Engineer: This site mixes exposed hydrophobic side chains on β-strands with acidic and basic ones nearby, so a binder has to cover greasy surface without leaving charges unpaired. The target is a bacterial putative restriction endonuclease domain-containing protein, and the binder is a nanobody.

Target sequence: MRPDWVCEVLSPSTARNHRVKKMRVYQRCGVPHYWIVDPEDQTLTVHRWTSEGYLLVLAAERGERVRAEPFGEVELEMDALFGDEAT

Starting nanobody: EVQLVESGGGLVQAGGFLRLSCELRGSRLPVAIMAWFRQAPGKEREFVAGMADEPRYAEFVKGRFTISRDNAKSTVYLQMSSLKPEDTAIYFCARVTNYEYITEVSAMNYWGRGTQVTVSS

Backbone model:
């Protein structure tokens, strides 16, 4: 029942105020990989589960090319994630 | 437009204290992975301390420096104590995308201009 990976895409109504609470829920459930995508700010943060809490392992913004766990074999272009209109 | 602005450097006597600051400007990251490096004249730039969720230190620090963060100000700090003449260097703030490479000069996306720390005997 637990997903191996969760990607939360923020919305204006739930953005920063609810992030900590959702992270705690996923931590308790043991979700190994937790992504937070902010389309407004065009950022990605990647968190790795540990028994002591999520560890921030990647923080990326527009213009970057990244390899983000659990999909390390794939290069993600941040501009493509948010469209070519990132500027 | 991403900029790292260091401050707090200066001249201090051996055994003294300094607090360096680095403000991240032009980034919308809610939390950035940032590090301090230093470079003495004629030497290679070397890792000093890094910060994501938890601090990481080079071995030569040996508890003398403390890195901390204020997310509301998008600023990291390096509290330096028990300073020695060999700590004399330009201290650079840097930002990296992947925490795994926080100690690697070549992995840094952005560098500040640096702030001079001079420790007299």
């Amino acid at each position: 029942m637990r997903p191996d990976w969760v990607c939360e895409v923020l919305s204006p109504s739930t953005a920063r105020n609810h992030r900590v609470k959702k992270m705690r829920v996923y931590q308790r459930c043991g979700v190994p990989h937790y992504w937070i995508v902010d389309p407004e700010d065009q950022t990605l943060t990647v968190h790795r589960w540990t028994s002591e809490g999520y560890l921030l392992v990647l923080a990326a913004e527009r213009g970057e090319r990244v390899r983000a766990e659990p999909f390390g074999e794939v290069e993600l272009e941040m501009d493509a994630l948010f469209g070519d209109e990132a500027t | 437009e991403v900029q790292l602005v260091e401050s707090g450097g200066g001249l201090v006597q051996a055994g003294g204290f300094l607090r360096l600051s680095c403000e991240l400007r032009g980034s919308r990251l809610p939390v950035a992975i940032m590090a301090w490096f230093r470079q003495a004249p004629g030497k290679e730039r070397e890792f000093v301390a890094g910060m994501a969720d938890e601090p990481r230190y080079a071995e030569f620090v040996k508890g003398r420096f403390t890195i901390s963060r204020d997310n509301a100000k998008s600023t990291v700090y390096l509290q330096m104590s028990s300073l020695k003449p060999e700590d004399t260097a330009i201290y650079f703030c840097a930002r990296v995308t992947n925490y795994e490479y926080i100690t690697e000069v070549s992995a840094m996306n952005y560098w500040g201009r640096g702030t001079q720390v001079t420790v007299s005997s």

Analyst: All the structures and binding effects here are computed, and none is measured. Numbering runs sequentially along each chain, with no antibody scheme.

Engineer: The first variant is V31N/D53Y. The binder's V31 in CDR1 and D53 in CDR2 both lie against target L56, and D53 hydrogen-bonds to its backbone. What happens?

Analyst: It outperforms the start in silico and becomes the working design. Y53 rests against target L56 and H47, hydrogen-bonding to the histidine, while N31 makes little contact. The binder's A52 also reaches L56. A ring plausibly covers this patch better than a carboxylate, though either mutation could contribute.

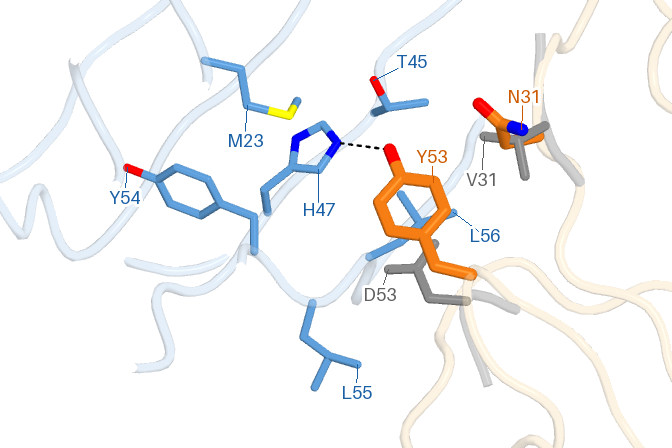
V31N/D53Y near target H47 and L56, with old side chains gray, new ones orange and target residues blue. These views use one predicted model apiece and draw its polar contacts as dashes; the description keeps to bonds found in a majority of the models.

Engineer: What about R28H/R95Y? R28 in CDR1 forms a salt bridge with target D41. R95 in CDR3 pairs with target E61 and E64 and bonds to the A59 backbone.

Analyst: Predicted affinity decreases. H28 still touches D41 and Y95 hydrogen-bonds to E64, but the salt bridges are gone. These acidic patches probably prefer positively charged partners.

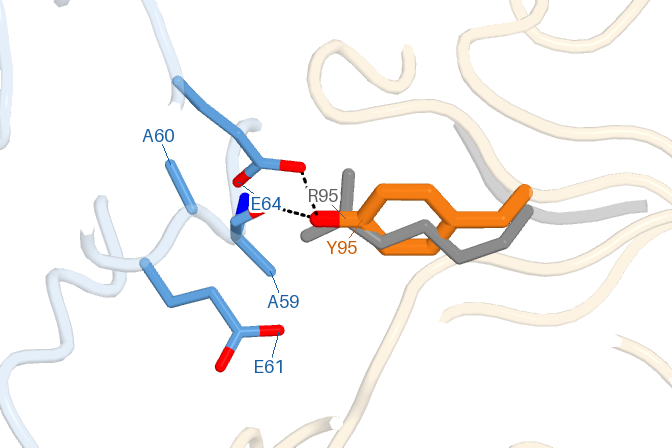
R95Y beside target A59, E61 and E64.

Engineer: In G26S/A52I, the CDR1 glycine only grazes target E61, while the CDR2 alanine sits against target L56.

Analyst: That ranks far worse. Neither new residue holds a contact, and the binder's S27 and R28 lose their links to target E61 and D41. Crowding at position 52 or lost glycine flexibility could be shifting the loops.

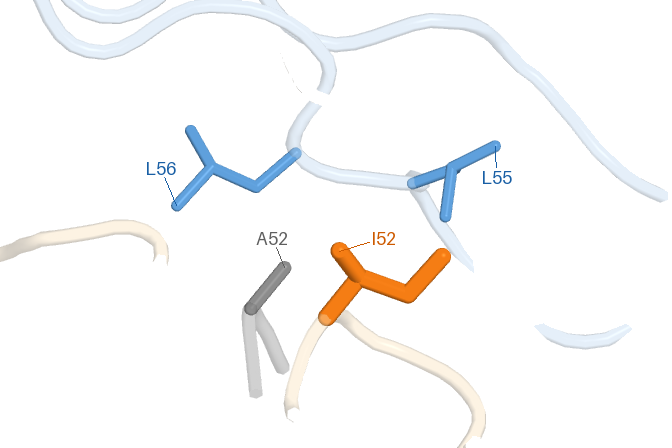
A52I near target L55 and L56.

Engineer: And A52Y alone, replacing that same contact with target L56?

Analyst: The predicted effect is strongly negative, and the model cannot place the binder reliably. I infer that there is little room for a large side chain so close to the target strand.

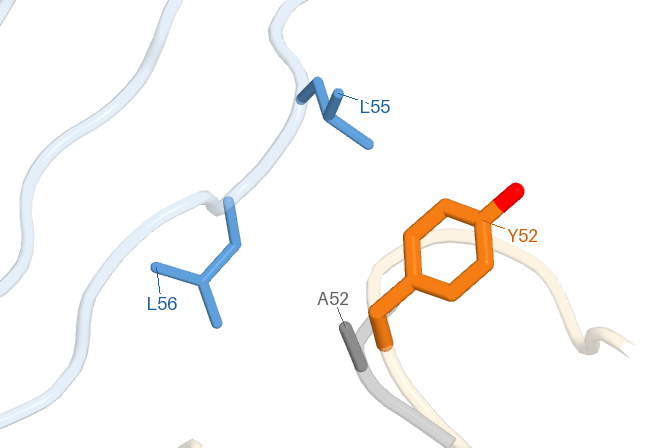
A52Y near target L55 and L56.

Engineer: P30E changes a CDR1 proline that just brushes target T43.

Analyst: Predicted affinity increases, so this is the new working design. The E30 backbone hydrogen-bonds to target R19. The binder's S27 switches from target E61 to D41, and R28 moves its salt bridge from D41 to D38. Removing proline may let the loop resettle, with an acid suitably near the target's helical arginines.

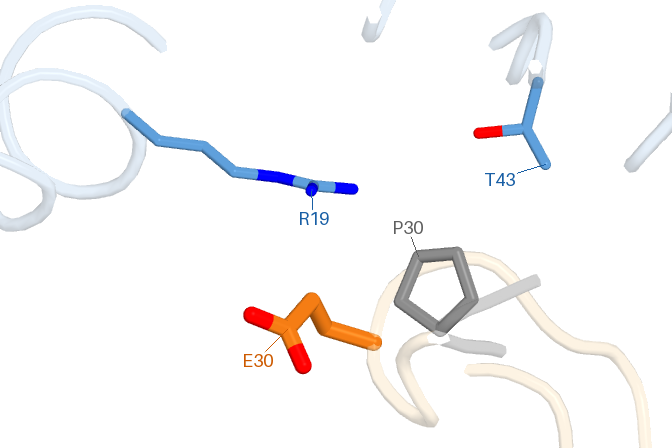
P30E beside target R19 and T43.

Engineer: Now consider G26A/N31Y/Y110F. G26 is marginally in contact with target D41. N31 by now hydrogen-bonds to target R19, D38, D41 and T43, and Y110 to target E61.

Analyst: The variant underperforms badly in silico. Y31 retains the bond to R19 but not the rest of that network, and A26 and F110 have no lasting partners. Lost polar contacts are a likely cause, since phenylalanine lacks the hydroxyl and tyrosine cannot mimic a compact amide.

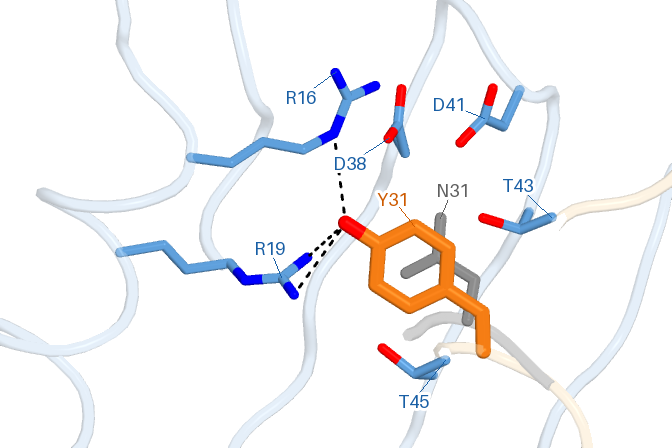
N31Y among target R19, D38, D41, T43 and T45.

Engineer: How does S27R/Y99L fare? S27 hydrogen-bonds to target D41. Y99 in CDR3 lies against target V57 and pairs with it backbone to backbone.

Analyst: It ranks about the same, and the working design stays. L99 preserves the backbone pairing and touches target L55 as well as V57, so a ring seems dispensable. R27 gains a salt bridge to target E61 while the binder's R95 loses its own, which may amount to an even trade.

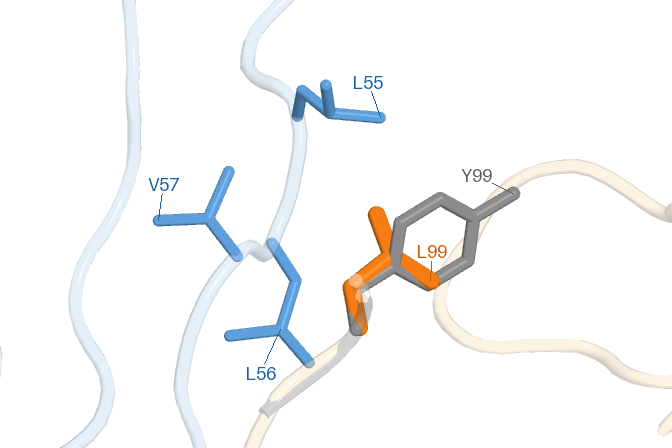
Y99L beside target L55, L56 and V57.

Engineer: Take Y53F/N98M. Y53 contacts target M23, H47 and L56, with a hydrogen bond to H47, and N98 in CDR3 touches target L58.

Analyst: It ranks much worse, with no trustworthy binding mode. Phenylalanine cannot make the side-chain bond to H47, which may matter, but the methionine could equally be responsible.

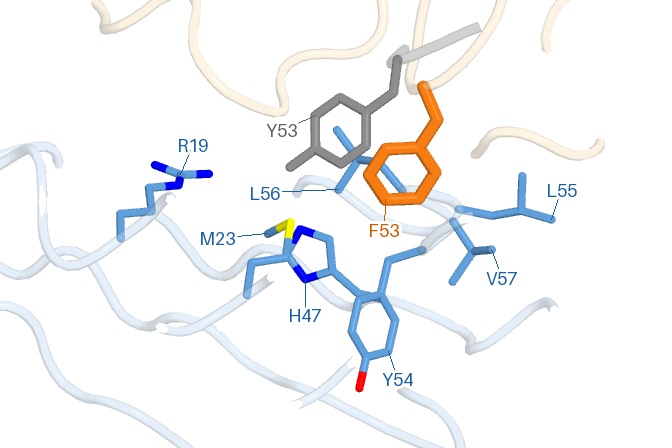
Y53F, with the variant laid onto the earlier design's pose, near target M23, H47 and L56.

Engineer: N31R/V96W/Y99I alters the asparagine bonded to target R19, D38, D41 and T43, a CDR3 valine skimming target A59, and the tyrosine on target V57.

Analyst: Predicted affinity decreases sharply, and the complex is too uncertain to read contacts from. Arginine may be too long for the asparagine's niche, and tryptophan adds considerable bulk, but the three effects cannot be separated.

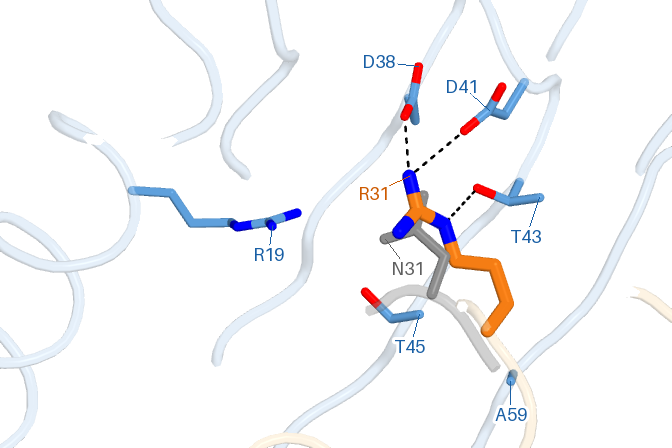
N31R among target R19, D38, D41 and T43.

Engineer: What of Y53H/E54Q/N109K? Y53 sits on target M23, H47 and L56. The binder's E54 has no stable partner, and its N109 hardly reaches target E64.

Analyst: The predicted effect is positive, and all three mutations join the working design. H53 keeps the H47 bond and touches M23 and L56. Q54 hydrogen-bonds to target T50 and the G53 backbone and leans on L55. K109 forms salt bridges with target E61 and E64, and the binder's A52 gains backbone pairing with L56. Two nearly idle positions now have partners, which plausibly explains the gain.

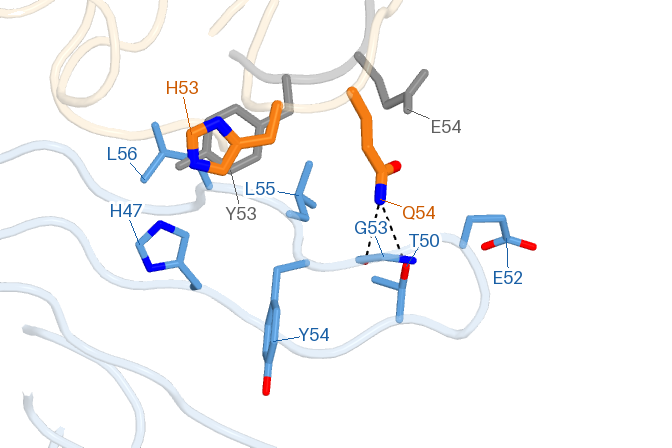
Y53H/E54Q beside target H47, T50, G53, L55 and L56.

Engineer: Then there is A52S/R95H/T97L. A52 pairs with the target L56 backbone, and R95 with the charge of target E61. T97 bonds to the target A59 backbone and to E64.

Analyst: This ranks far below the working design. S52 still touches L56, but H95 disengages, and L97 keeps the backbone pairing while losing the E64 bond. CDR1 contacts with target D38 and D41 also drop away. Withdrawing polar partners from the glutamates probably contributes.

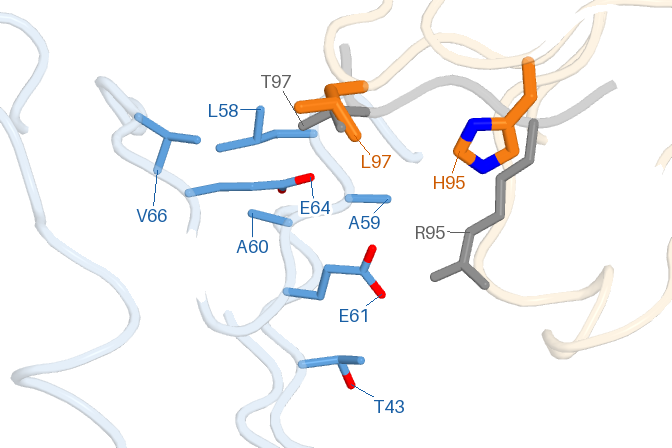
R95H/T97L near target A59, A60, E61 and E64.

Engineer: N31I/H53D/Q54E replaces the asparagine in the network around target D38, the histidine bonded to target H47, and the glutamine bonded to target T50 and G53.

Analyst: In silico it underperforms by a wide margin. I31 touches target T43 and T45 without hydrogen bonds, D53 bonds only to the target L56 backbone, and E54 finds no partner. Isoleucine cannot satisfy that polar cluster, and the acids seem poorly suited to a surface near target E52.

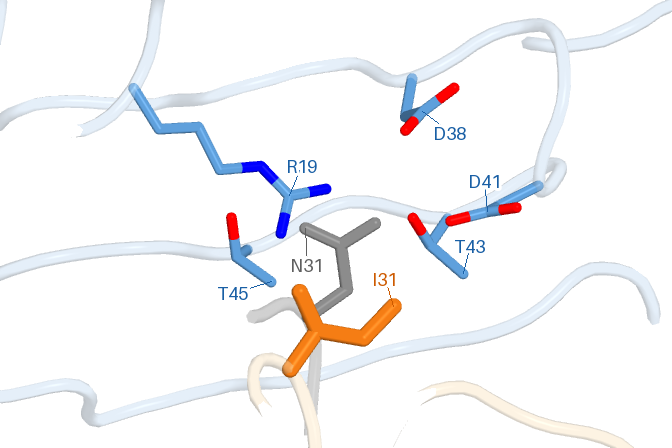
N31I among target R19, D38, D41, T43 and T45.

Engineer: And G26L/A32E/A52L? G26 lightly touches target D41, A32 in CDR1 grazes target L56 and A59, and A52 pairs with L56.

Analyst: The predicted effect is heavily negative, and no dependable complex emerges. Every mutation enlarges a small residue, and one puts a charge near hydrophobic surface. Crowding would fit the result for A52Y.

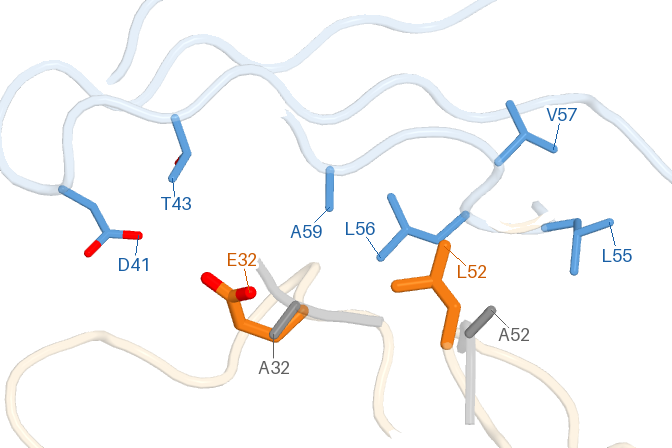
A32E/A52L, with the variant laid onto the earlier design's pose, near target L55, L56 and A59.

Engineer: I33L/T97N involves the CDR1 isoleucine covering target L56, L58 and A59, and the threonine that bonds to target A59 and E64 and touches A60.

Analyst: Predicted affinity decreases. L33 loses L58, and N97 keeps the hydrogen bonds but loses A60. The original β-branched side chains probably fit the strand more snugly.

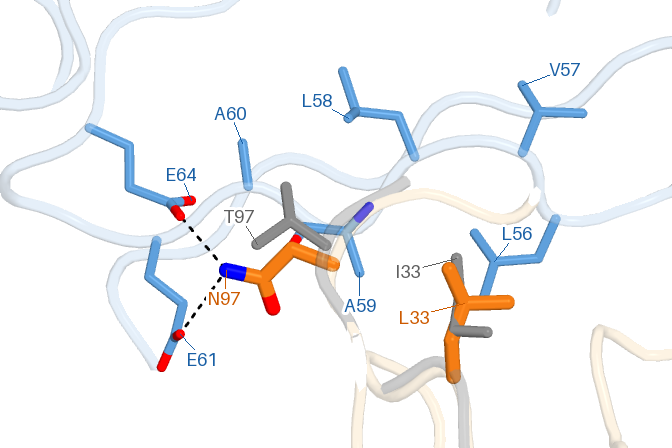
I33L/T97N along target L56, L58, A59, A60 and E64.

Engineer: In R95H/Y99I, the arginine pairs with target E61, and the tyrosine covers target L55 and V57.

Analyst: It ranks far worse. I99 retains the tyrosine's contacts, while H95 loses hold of the target and the binder's Q54 loses its bonds to target T50 and G53. I suspect the missing arginine, although R95 is not changed alone.

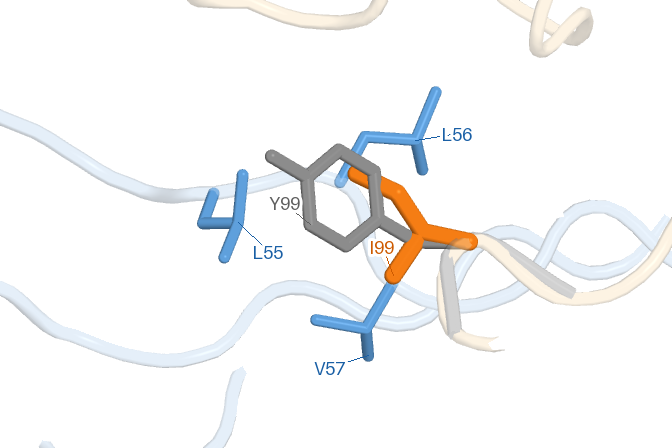
Y99I beside target L55, L56 and V57.

Engineer: What does Y99Q do to that patch on target L55 and V57?

Analyst: It underperforms in silico. Q99 keeps the backbone pairing and contact with V57 but loses L55, and several CDR2 hydrogen bonds disappear. Given the leucine variant's result, hydrophobic cover seems useful here.

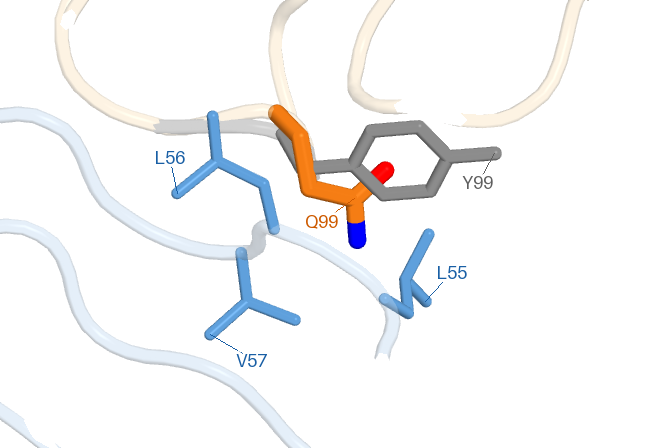
Y99Q beside target L55, L56 and V57.

Engineer: A32I changes the alanine that sits at the fringe of target L56 and A59.

Analyst: The predicted effect is negative. I32 makes no more contact than alanine. The binder's R95 trades target E61 for E64, and K109 loses its E61 salt bridge. The bulk may disturb neighbouring residues, but the contacts give no clear explanation.

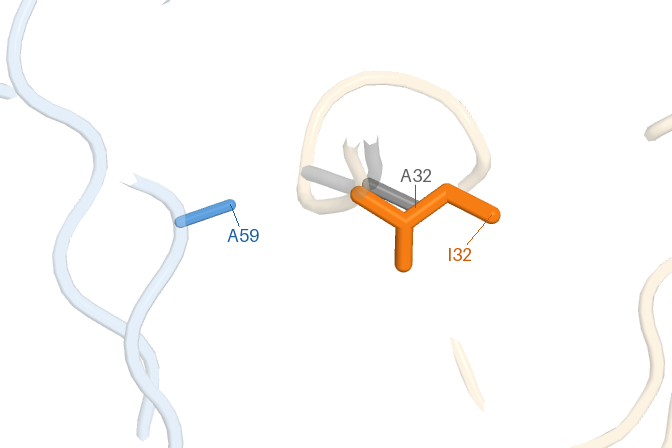
A32I near target A59.

Engineer: Which design comes out best overall?

Analyst: The one carrying P30E/V31N/D53H/E54Q/N109K. It ranks far better than the start, with a confidently predicted interface in which E30 forms a salt bridge with target R16.

Final nanobody: EVQLVESGGGLVQAGGFLRLSCELRGSRLENAIMAWFRQAPGKEREFVAGMAHQPRYAEFVKGRFTISRDNAKSTVYLQMSSLKPEDTAIYFCARVTNYEYITEVSAMKYWGRGTQVTVSS

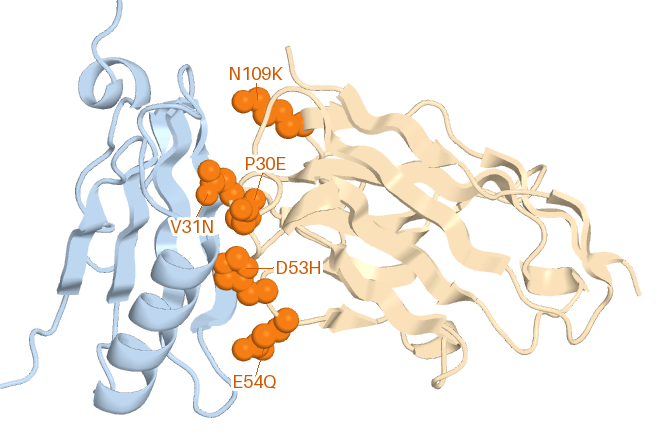
The final complex, with the target pale blue, the binder pale orange and side chains that differ from the start as orange spheres.

Engineer: So what does this target want from a binder?

Analyst: The predictions favor backbone pairing with target L56, V57 and A59, supplied by the binder's A52, Y99 and T97, with hydrophobic cover from I33 and position 99. Position 53 suits a ring that can hydrogen-bond to target H47, and position 54 a neutral amide.

Around that core, they favor a compact amide at binder position 31 for target R19, D38, D41 and T43, and glutamate at 30 near target R16. Target acids are matched by the binder's R28 at D38 and E40, and by R95, K109 and the hydroxyls of T97 and Y110 around E61 and E64.

They disfavor bulk at binder positions 32 and 52 and glutamine at 99. Replacing G26, removing those arginines or putting acids at 53 and 54 also looks unfavorable, though that evidence comes only from combined mutations.